Designing a nanobody against an Armatimonadota DUF2262 domain-containing protein

The target, a DUF2262 domain-containing protein from an Armatimonadota bacterium: MEPFNFNDTTLGTLTWHSEYREWQGTVQITPTESIEVIISTGNDSSEPADALPEAREQWQTVLDALPKVRDAATAFCISRYCKVEPDHSLSDAEVADHLSMEGVTLQSGFLGAPTIMVHFSDGDLFGGHSVDVEMNGQGDIEGVFLNG

The starting nanobody, numbered sequentially along its chain: QVQLVESGGGSVQAGGSLRLSCAASGSIDNGYIAGWFRQAPGKEREGVAALFLPSGIAYYADSVKGRFTVSLDNAKNTVYLQMNSLKPEDTALYYCAAIKLPGYRRSFGGPREYWGQGTQVTVSA

Computed backbone of the complex, before any changes:
Amino acid sequence: MEPFNFNDTTLGTLTWHSEYREWQGTVQITPTESIEVIISTGNDSSEPADALPEAREQWQTVLDALPKVRDAATAFCISRYCKVEPDHSLSDAEVADHLSMEGVTLQSGFLGAPTIMVHFSDGDLFGGHSVDVEMNGQGDIEGVFLNG
Amino acid sequence: QVQLVESGGGSVQAGGSLRLSCAASGSIDNGYIAGWFRQAPGKEREGVAALFLPSGIAYYADSVKGRFTVSLDNAKNTVYLQMNSLKPEDTALYYCAAIKLPGYRRSFGGPREYWGQGTQVTVSA
């Protein structure tokens, strides 16, 4: 199935990928910094564009929560580094410097409870994994975990 | 690959209880949502309960809150749905599902969703 594009005034240019039932694109954190966005319709049989109104709201939730999200990812990595790395040679600040925000996944319509995931690269701190921060639609952080 | 097999469906009088089981053939790790869906004749399939495996938080449809409980037995690799205070409107074909979380690098090596065959629950007035 060929992907198709949709230009969203909030989320930018999005490409539909039918094999995953998701939109993919790029969103701006700052005027000079962008990350990947994934908008998943999950197991929903609705039209692809039906997910976009909620996705716009979810994106605003992420923007409002960015400092809290960064702090959660950082705290998780500092705690895990102390437990899993043999010599503990990095300071807390050096651990934090390994993280970079790479993307966000906005999952719509799942049991009426949207799920937001913010993805960080671990900068090879744990061998090239993703550090994922899970949020609900109200901006509360539900958990942080290493993925990949 | 993950294969899901439901069991535990049947007929029960209103006010009764049933427990559905969903045995998974492969490990369901923190990259999944494990859940239950149902479809009554002539209606759209709806989500009933889900367990977000990374956080362990359970979510429920409003129509079943307080009556149904989803849980995971890690040792048996089995997801359960305990259904109490059953009502005739709970009559449906119930499906177990395991849905890959998008943050798991967009799972390119297979289906995003795994579904069981479904198990019938019939609640008599």
């Amino acid at each position: 199935m060929e992907p198709f594009n949709f230009n969203d005034t909030t989320l930018g240019t999005l490409t539909w990928h039918s094999e995953y039932r998701e939109w993919q694109g790029t969103v701006q954190i700052t005027p000079t910094e962008s990350i990947e966005v994934i908008i998943s319709t999950g197991n929903d049989s609705s039209e692809p564009a039906d997910a976009l109104p909620e996705a716009r709201e979810q994106w605003q939730t992420v923007l409002d929560a960015l400092p809290k999200v960064r702090d959660a990812a950082t705290a998780f990595c500092i705690s895990r580094y102390c437990k899993v790395e043999p010599d503990h040679s990095l300071s807390d600040a050096e651990v934090a410097d390994h993280l970079s925000m790479e993307g966000v996944t906005l999952q719509s319509g799942f049991l009426g409870a949207p799920t937001i995931m913010v993805h960080f690269s671990d900068g090879d701190l744990f061998g090239g994994h993703s550090v994922d921060v899970e949020m609900n639609g109200q901006g509360d952080i539900e958990g942080v975990f290493l993925n990949g | 690959q993950v294969q899901l097999v439901e069991s535990g469906g049947g007929s029960v009088q209103a006010g009764g209880s049933l427990r559905l089981s969903c045995a998974a053939s492969g490990s369901i790790d923190n990259g999944y949502i494990a859940g239950w869906f149902r479809q009554a004749p002539g209606k759209e399939r709806e989500g009933v309960a889900a367990l977000f495996l990374p956080s362990g938080i359970a979510y429920y449809a409003d129509s079943v809150k307080g009556r149904f409980t989803v849980s995971l037995d890690n040792a048996k690799n089995t997801v359960y749905l305990q259904m109490n205070s059953l009502k005739p409107e709970d009559t449906a074909l119930y499906y177990c599902a395991a849905i890959k979380l998008p943050g798991y690098r967009r799972s390119f090596g297979g289906p995003r969703e795994y579904w069981g065959q479904g198990t019938q629950v019939t609640v008599s007035a």

All structures here are computer models, and every effect on binding is predicted from them, not measured.

1. What happens with Y32R+L101D, in the binder's CDR1 and CDR3? The pair is predicted to bind worse, so the starting design remains the baseline. Y32 had no stable contact, and L101 only grazed the target's Q107. With both charges added, the model finds no reliable binding position, and neither change can be singled out.

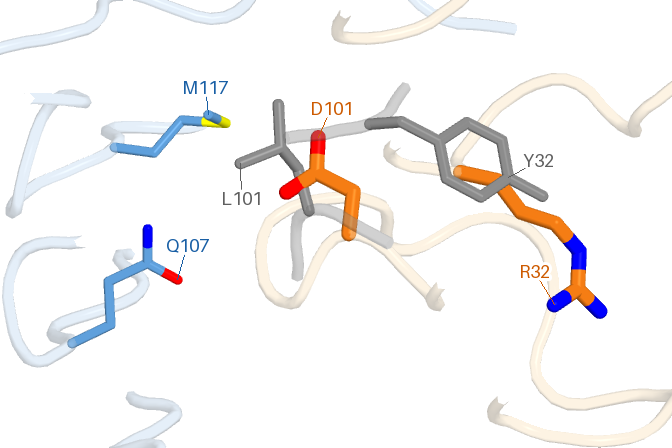
L101D+Y32R near the target's Q107 and M117, with old side chains gray, new ones orange and target residues blue. Only one of the repeated predictions is pictured each time, with dashes for its possible hydrogen bonds; the text counts only contacts that most of the models share.

2. How does Y59E, in CDR2, fare alone? It is a predicted loss and is dropped. The tyrosine rested against the target's hydrophobic L111 and A113. The glutamate variant cannot be placed with confidence, so its contacts offer no explanation.

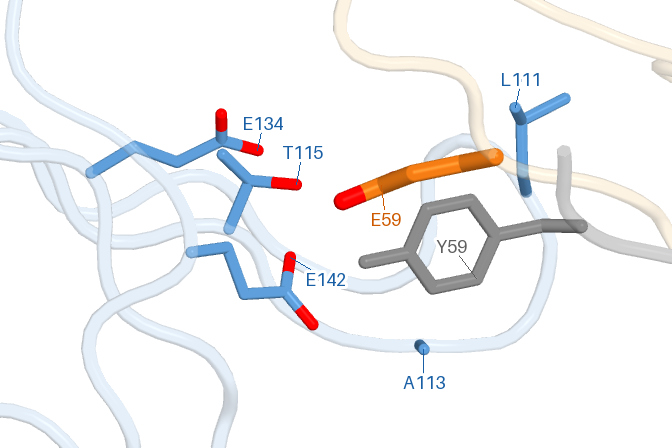
Y59E with the target's L111, A113 and T115.

3. What does P54I+I57F do in the same loop? Predicted binding is about the same, and the baseline stands. The binder shifts: position 54 trades the target's F145 for N147, and F57 only brushes the target's E142, which I57 lay against. Binder F52 and Y59 gain packing along target residues 112 to 114, perhaps offsetting what is given up.

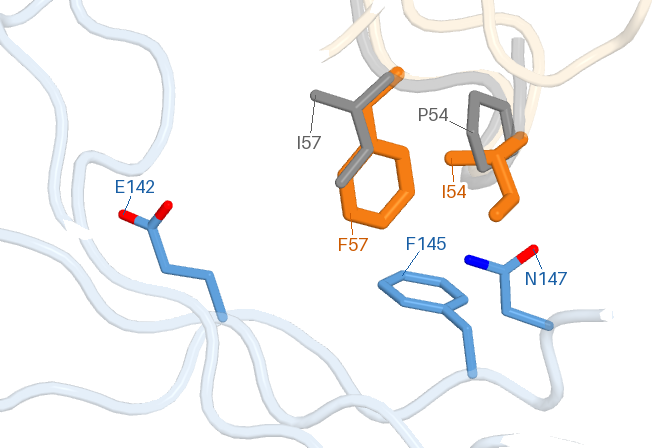
P54I+I57F by the target's E142, F145 and N147, with the old binder overlaid on the new pose.

4. What about G103Q+Y104Q, in CDR3? This variant is predicted to bind worse and is set aside. G103 just reached the target's H119, while Y104 held no lasting contact. No dependable pose emerges; losing glycine's flexibility could matter, but the changes are not separated.

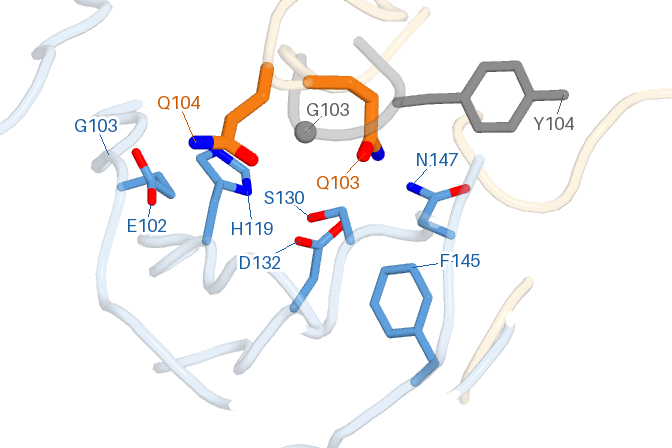
G103Q+Y104Q overlaid on the earlier pose, near the target's E102, H119 and S130.

5. Where does Y104P+R106S take CDR3? It brings a predicted gain and becomes the baseline. P104 packs against the target's H119, where tyrosine had no steady partner, while S106 gives up the arginine's salt bridge to target E22 and its packing on Q24 and I38. Binder R105 now pairs with target E102 and hydrogen-bonds to the G128 backbone, and binder N30 bonds to the backbone of target L146. Proline may brace the loop in a useful shape, though the two changes share the credit.

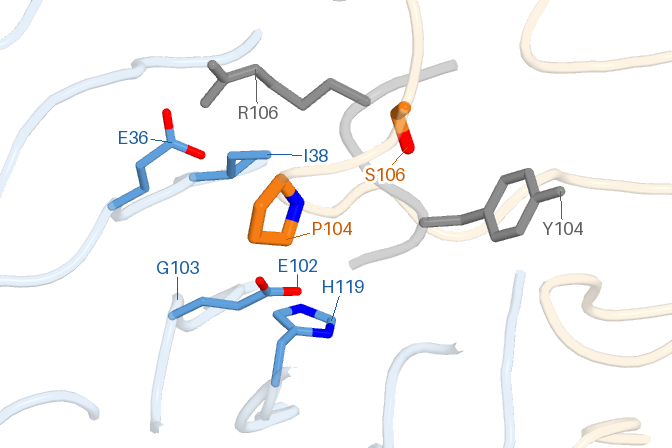
Y104P+R106S near the target's I38, E102 and H119, with the old binder overlaid on the new pose.

6. How does S55R+P104H, spanning CDR2 and CDR3, compare? It is predicted to bind worse, and the baseline holds. The pair replaces both a serine that hydrogen-bonded to the target's E134 and the proline against target H119. Arginine might seem suited to an acidic neighbor, but no trustworthy pose shows such a pairing.

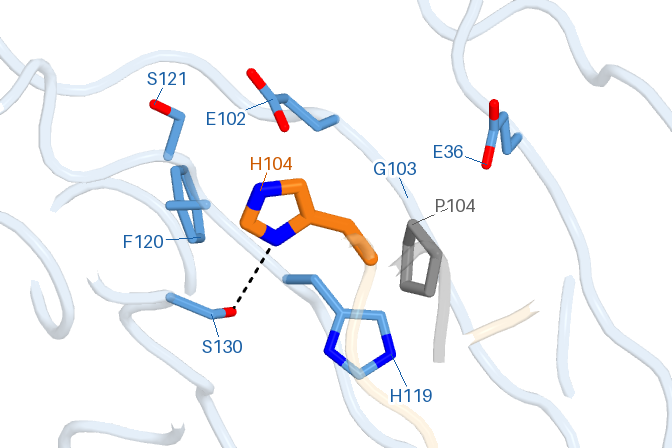
P104H among the target's E36, E102 and H119.

7. And P104Q by itself? The predicted loss is large, so proline stays. Its ring sat against the target's H119, whereas the glutamine variant has no well-defined placement. This single change suggests that proline's compact shape or backbone restraint matters here.

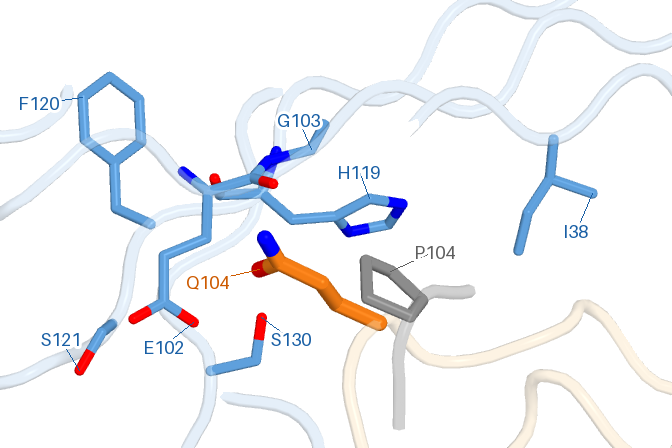
P104Q beside the target's E102, H119 and S121.

8. What follows from R112Y, late in CDR3? The variant is predicted to bind worse and is discarded. R112 packed on the target's Y20 and formed a salt bridge with its E22; neutral tyrosine holds neither. Binder S55 gains a contact with target E142, but the backbone hydrogen bonds made by binder N30 and R105 disappear. The arginine probably anchors more than its own corner.

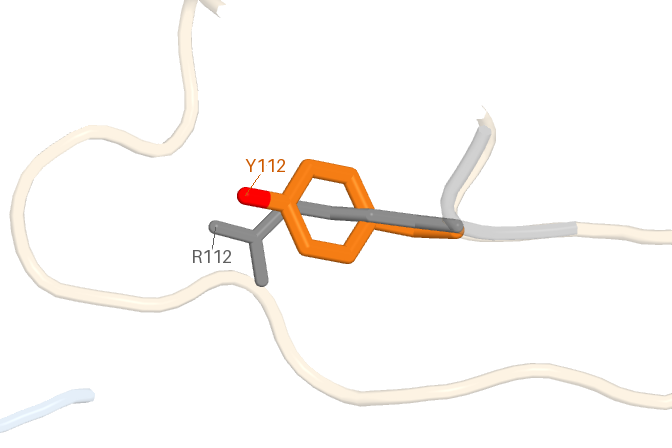
R112Y, with the old binder overlaid on the new pose and no target residue near enough to draw.

9. What does F52R do in CDR2? It is predicted to bind better and is carried forward. Phenylalanine lay against the target's P114, M117 and E134. Arginine packs on T115 and E134, hydrogen-bonding to the first and forming a salt bridge with the second. Binder S55 loses its own bond to E134, but a positive charge seems to suit this acidic spot better than an aromatic ring.

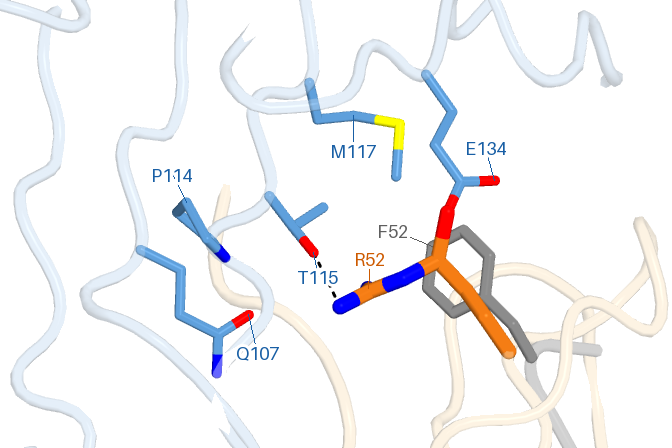
F52R with the target's T115, M117 and E134.

10. How does S55G+Y59K fare nearby? It gives a predicted loss, leaving the baseline unchanged. Position 55 goes from light contact with the target's E134 and E142 to light contact with F145. K59 hydrogen-bonds to target T115 but abandons the tyrosine's packing on L111 and A113, and binder N30 no longer packs on target F145. The new bond may not repay the lost packing, though the glycine could also contribute.

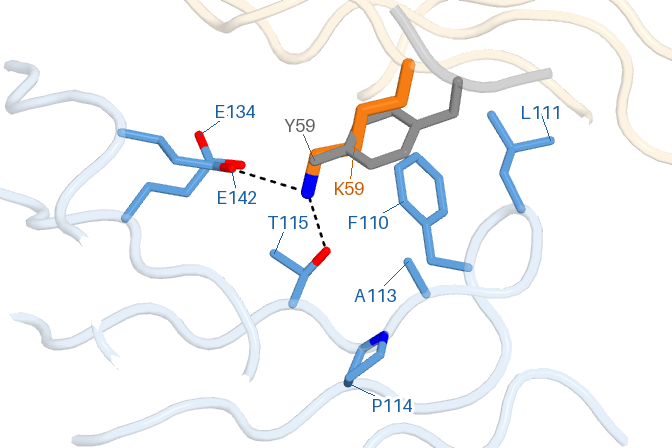
Y59K near the target's L111, A113 and T115.

11. What of L101D alone, in CDR3? It is predicted to bind worse and is not kept. Leucine skimmed the target's Q107, T115 and M117; aspartate skims only Q107 and M117. The loss comes even though binder S55 regains its bond to target E134 and binder Y59 adds packing on target T115. A carboxylate is probably a poor neighbor for methionine on an already acidic surface.

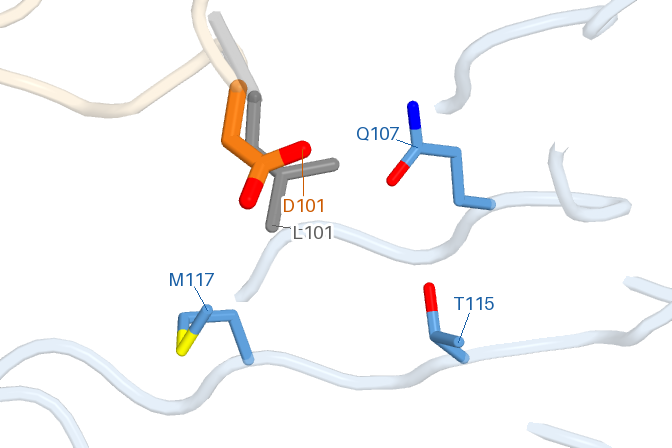
L101D facing the target's Q107, T115 and M117.

12. What happens when P104Y restores the original residue? The variant is predicted to bind far worse, and proline is retained. Both side chains pack on the target's E102 and H119, so the contacts do not explain the gap. With glutamine also faring badly, the likelier reason is proline's control of loop shape.

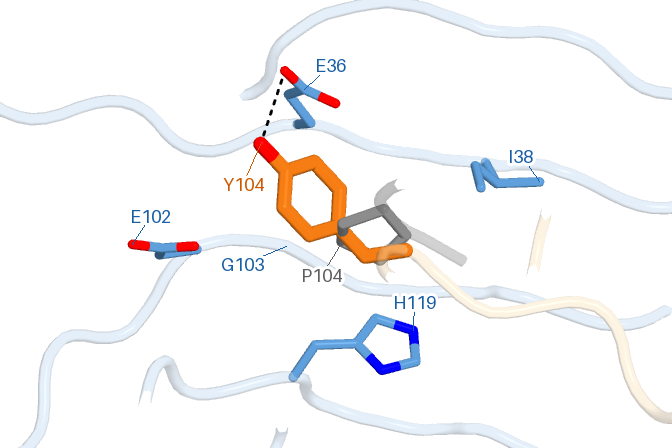
P104Y beside the target's E102 and H119.

13. How does CDR3 respond to P102T+R112Y? The result is a large predicted loss, and the baseline stays. P102 nestled against the target's E22, I38 and T105, with a backbone hydrogen bond to T105, while R112 engaged target Y20 and E22. The variant has no convincing pose. R112Y already cost something on an earlier baseline, so the share due to P102T is uncertain.

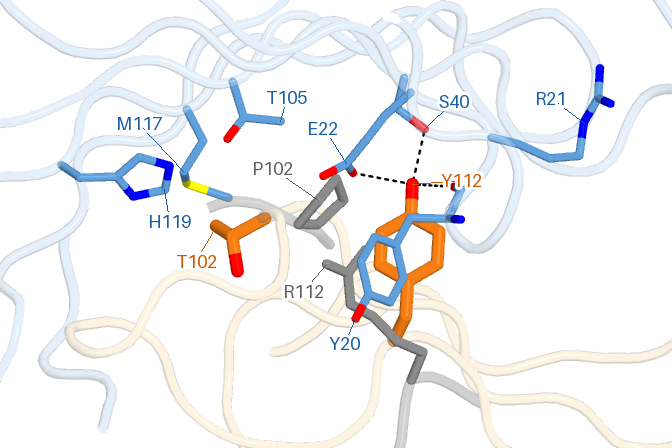
P102T+R112Y with the target's Y20, E22 and T105.

14. What comes of R52S+F108I, in CDR2 and CDR3? It is predicted to bind worse and is left behind. S52 hydrogen-bonds to the target's E134, as binder S55 now does, but the salt bridge and the contacts with target T115 are gone. Binder N30 also loses its bond to target L146. Position 108 has no stable contact either way, which points toward the missing arginine without isolating it.

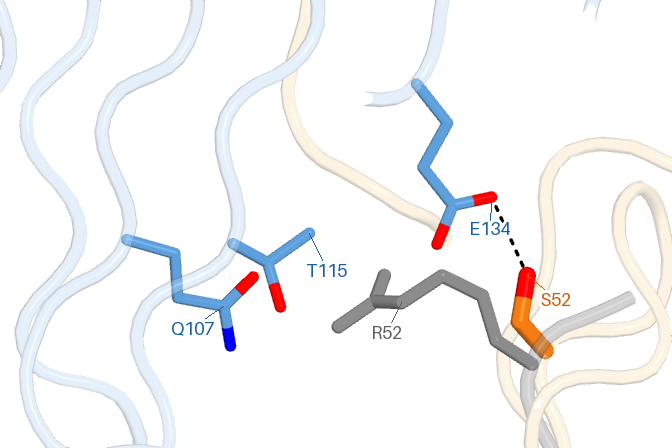
R52S near the target's Q107, T115 and E134.

15. What about Y59E+L101I, in those same two loops? The pair is predicted to bind better and becomes the baseline. E59 keeps the tyrosine's packing on the target's L111 and A113, and I101 settles against target M117, which leucine only grazed. Binder R52 adds a salt bridge to target E142. Y59E alone was a predicted loss in the starting design, so either its new surroundings favor it or L101I outweighs its cost.

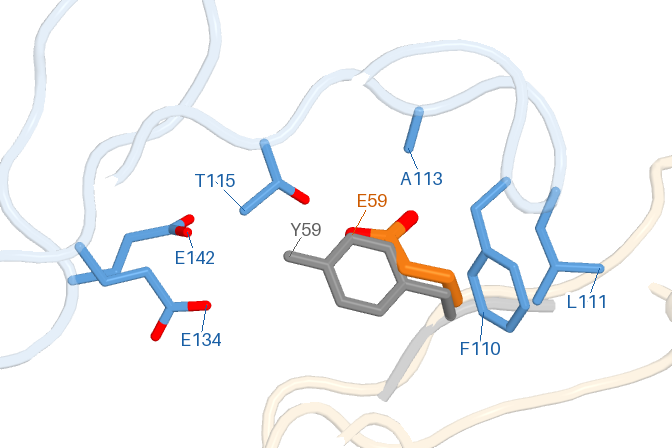
Y59E with the target's L111, A113, E134 and E142.

The best design overall carries F52R+Y59E+L101I+Y104P+R106S. It is predicted to bind far better than the start, with moderate confidence in its modelled interface.

Its sequence: QVQLVESGGGSVQAGGSLRLSCAASGSIDNGYIAGWFRQAPGKEREGVAALRLPSGIAEYADSVKGRFTVSLDNAKNTVYLQMNSLKPEDTALYYCAAIKIPGPRSSFGGPREYWGQGTQVTVSA

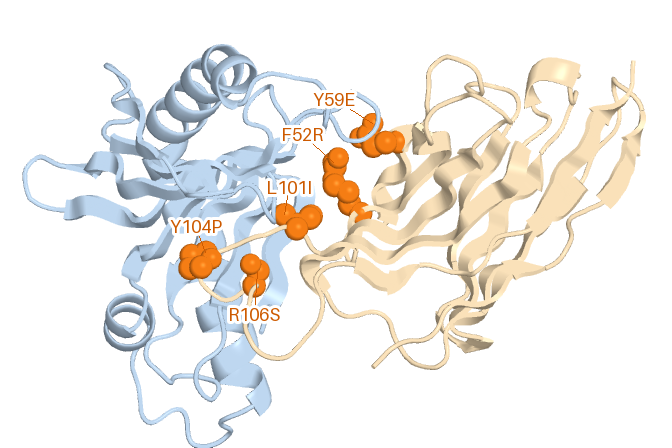
The final complex, with the target pale blue, the binder pale orange and side chains that differ from the start as orange spheres.

What does this target want from a binder? The predictions favor arginines placed against its glutamates: binder R52 at E134 and E142, R112 at E22 and the adjacent Y20, and R105 at E102, although R105 is never varied. They favor proline at binder position 104, against target H119, and a hydrophobic side chain at 101, against target M117. Binder P102 packs on target I38 and T105, with less direct evidence for its importance.

Binder I33, F37 and A50 give the target's F110 a nonpolar cover, and binder N30 and P54 meet target F145; these contacts are not tested singly. Position 59 appears to need packing on target L111 and A113, which tyrosine or, in the final setting, glutamate supplies.

The predictions argue against aspartate at 101, glutamine or tyrosine at 104, and giving up the arginines at 52 or 112. Nor do they favor positive charge everywhere: the pairs containing Y32R, S55R or Y59K all bring predicted losses. Charge seems to pay where it reaches a specific partner and leaves the surrounding fit intact.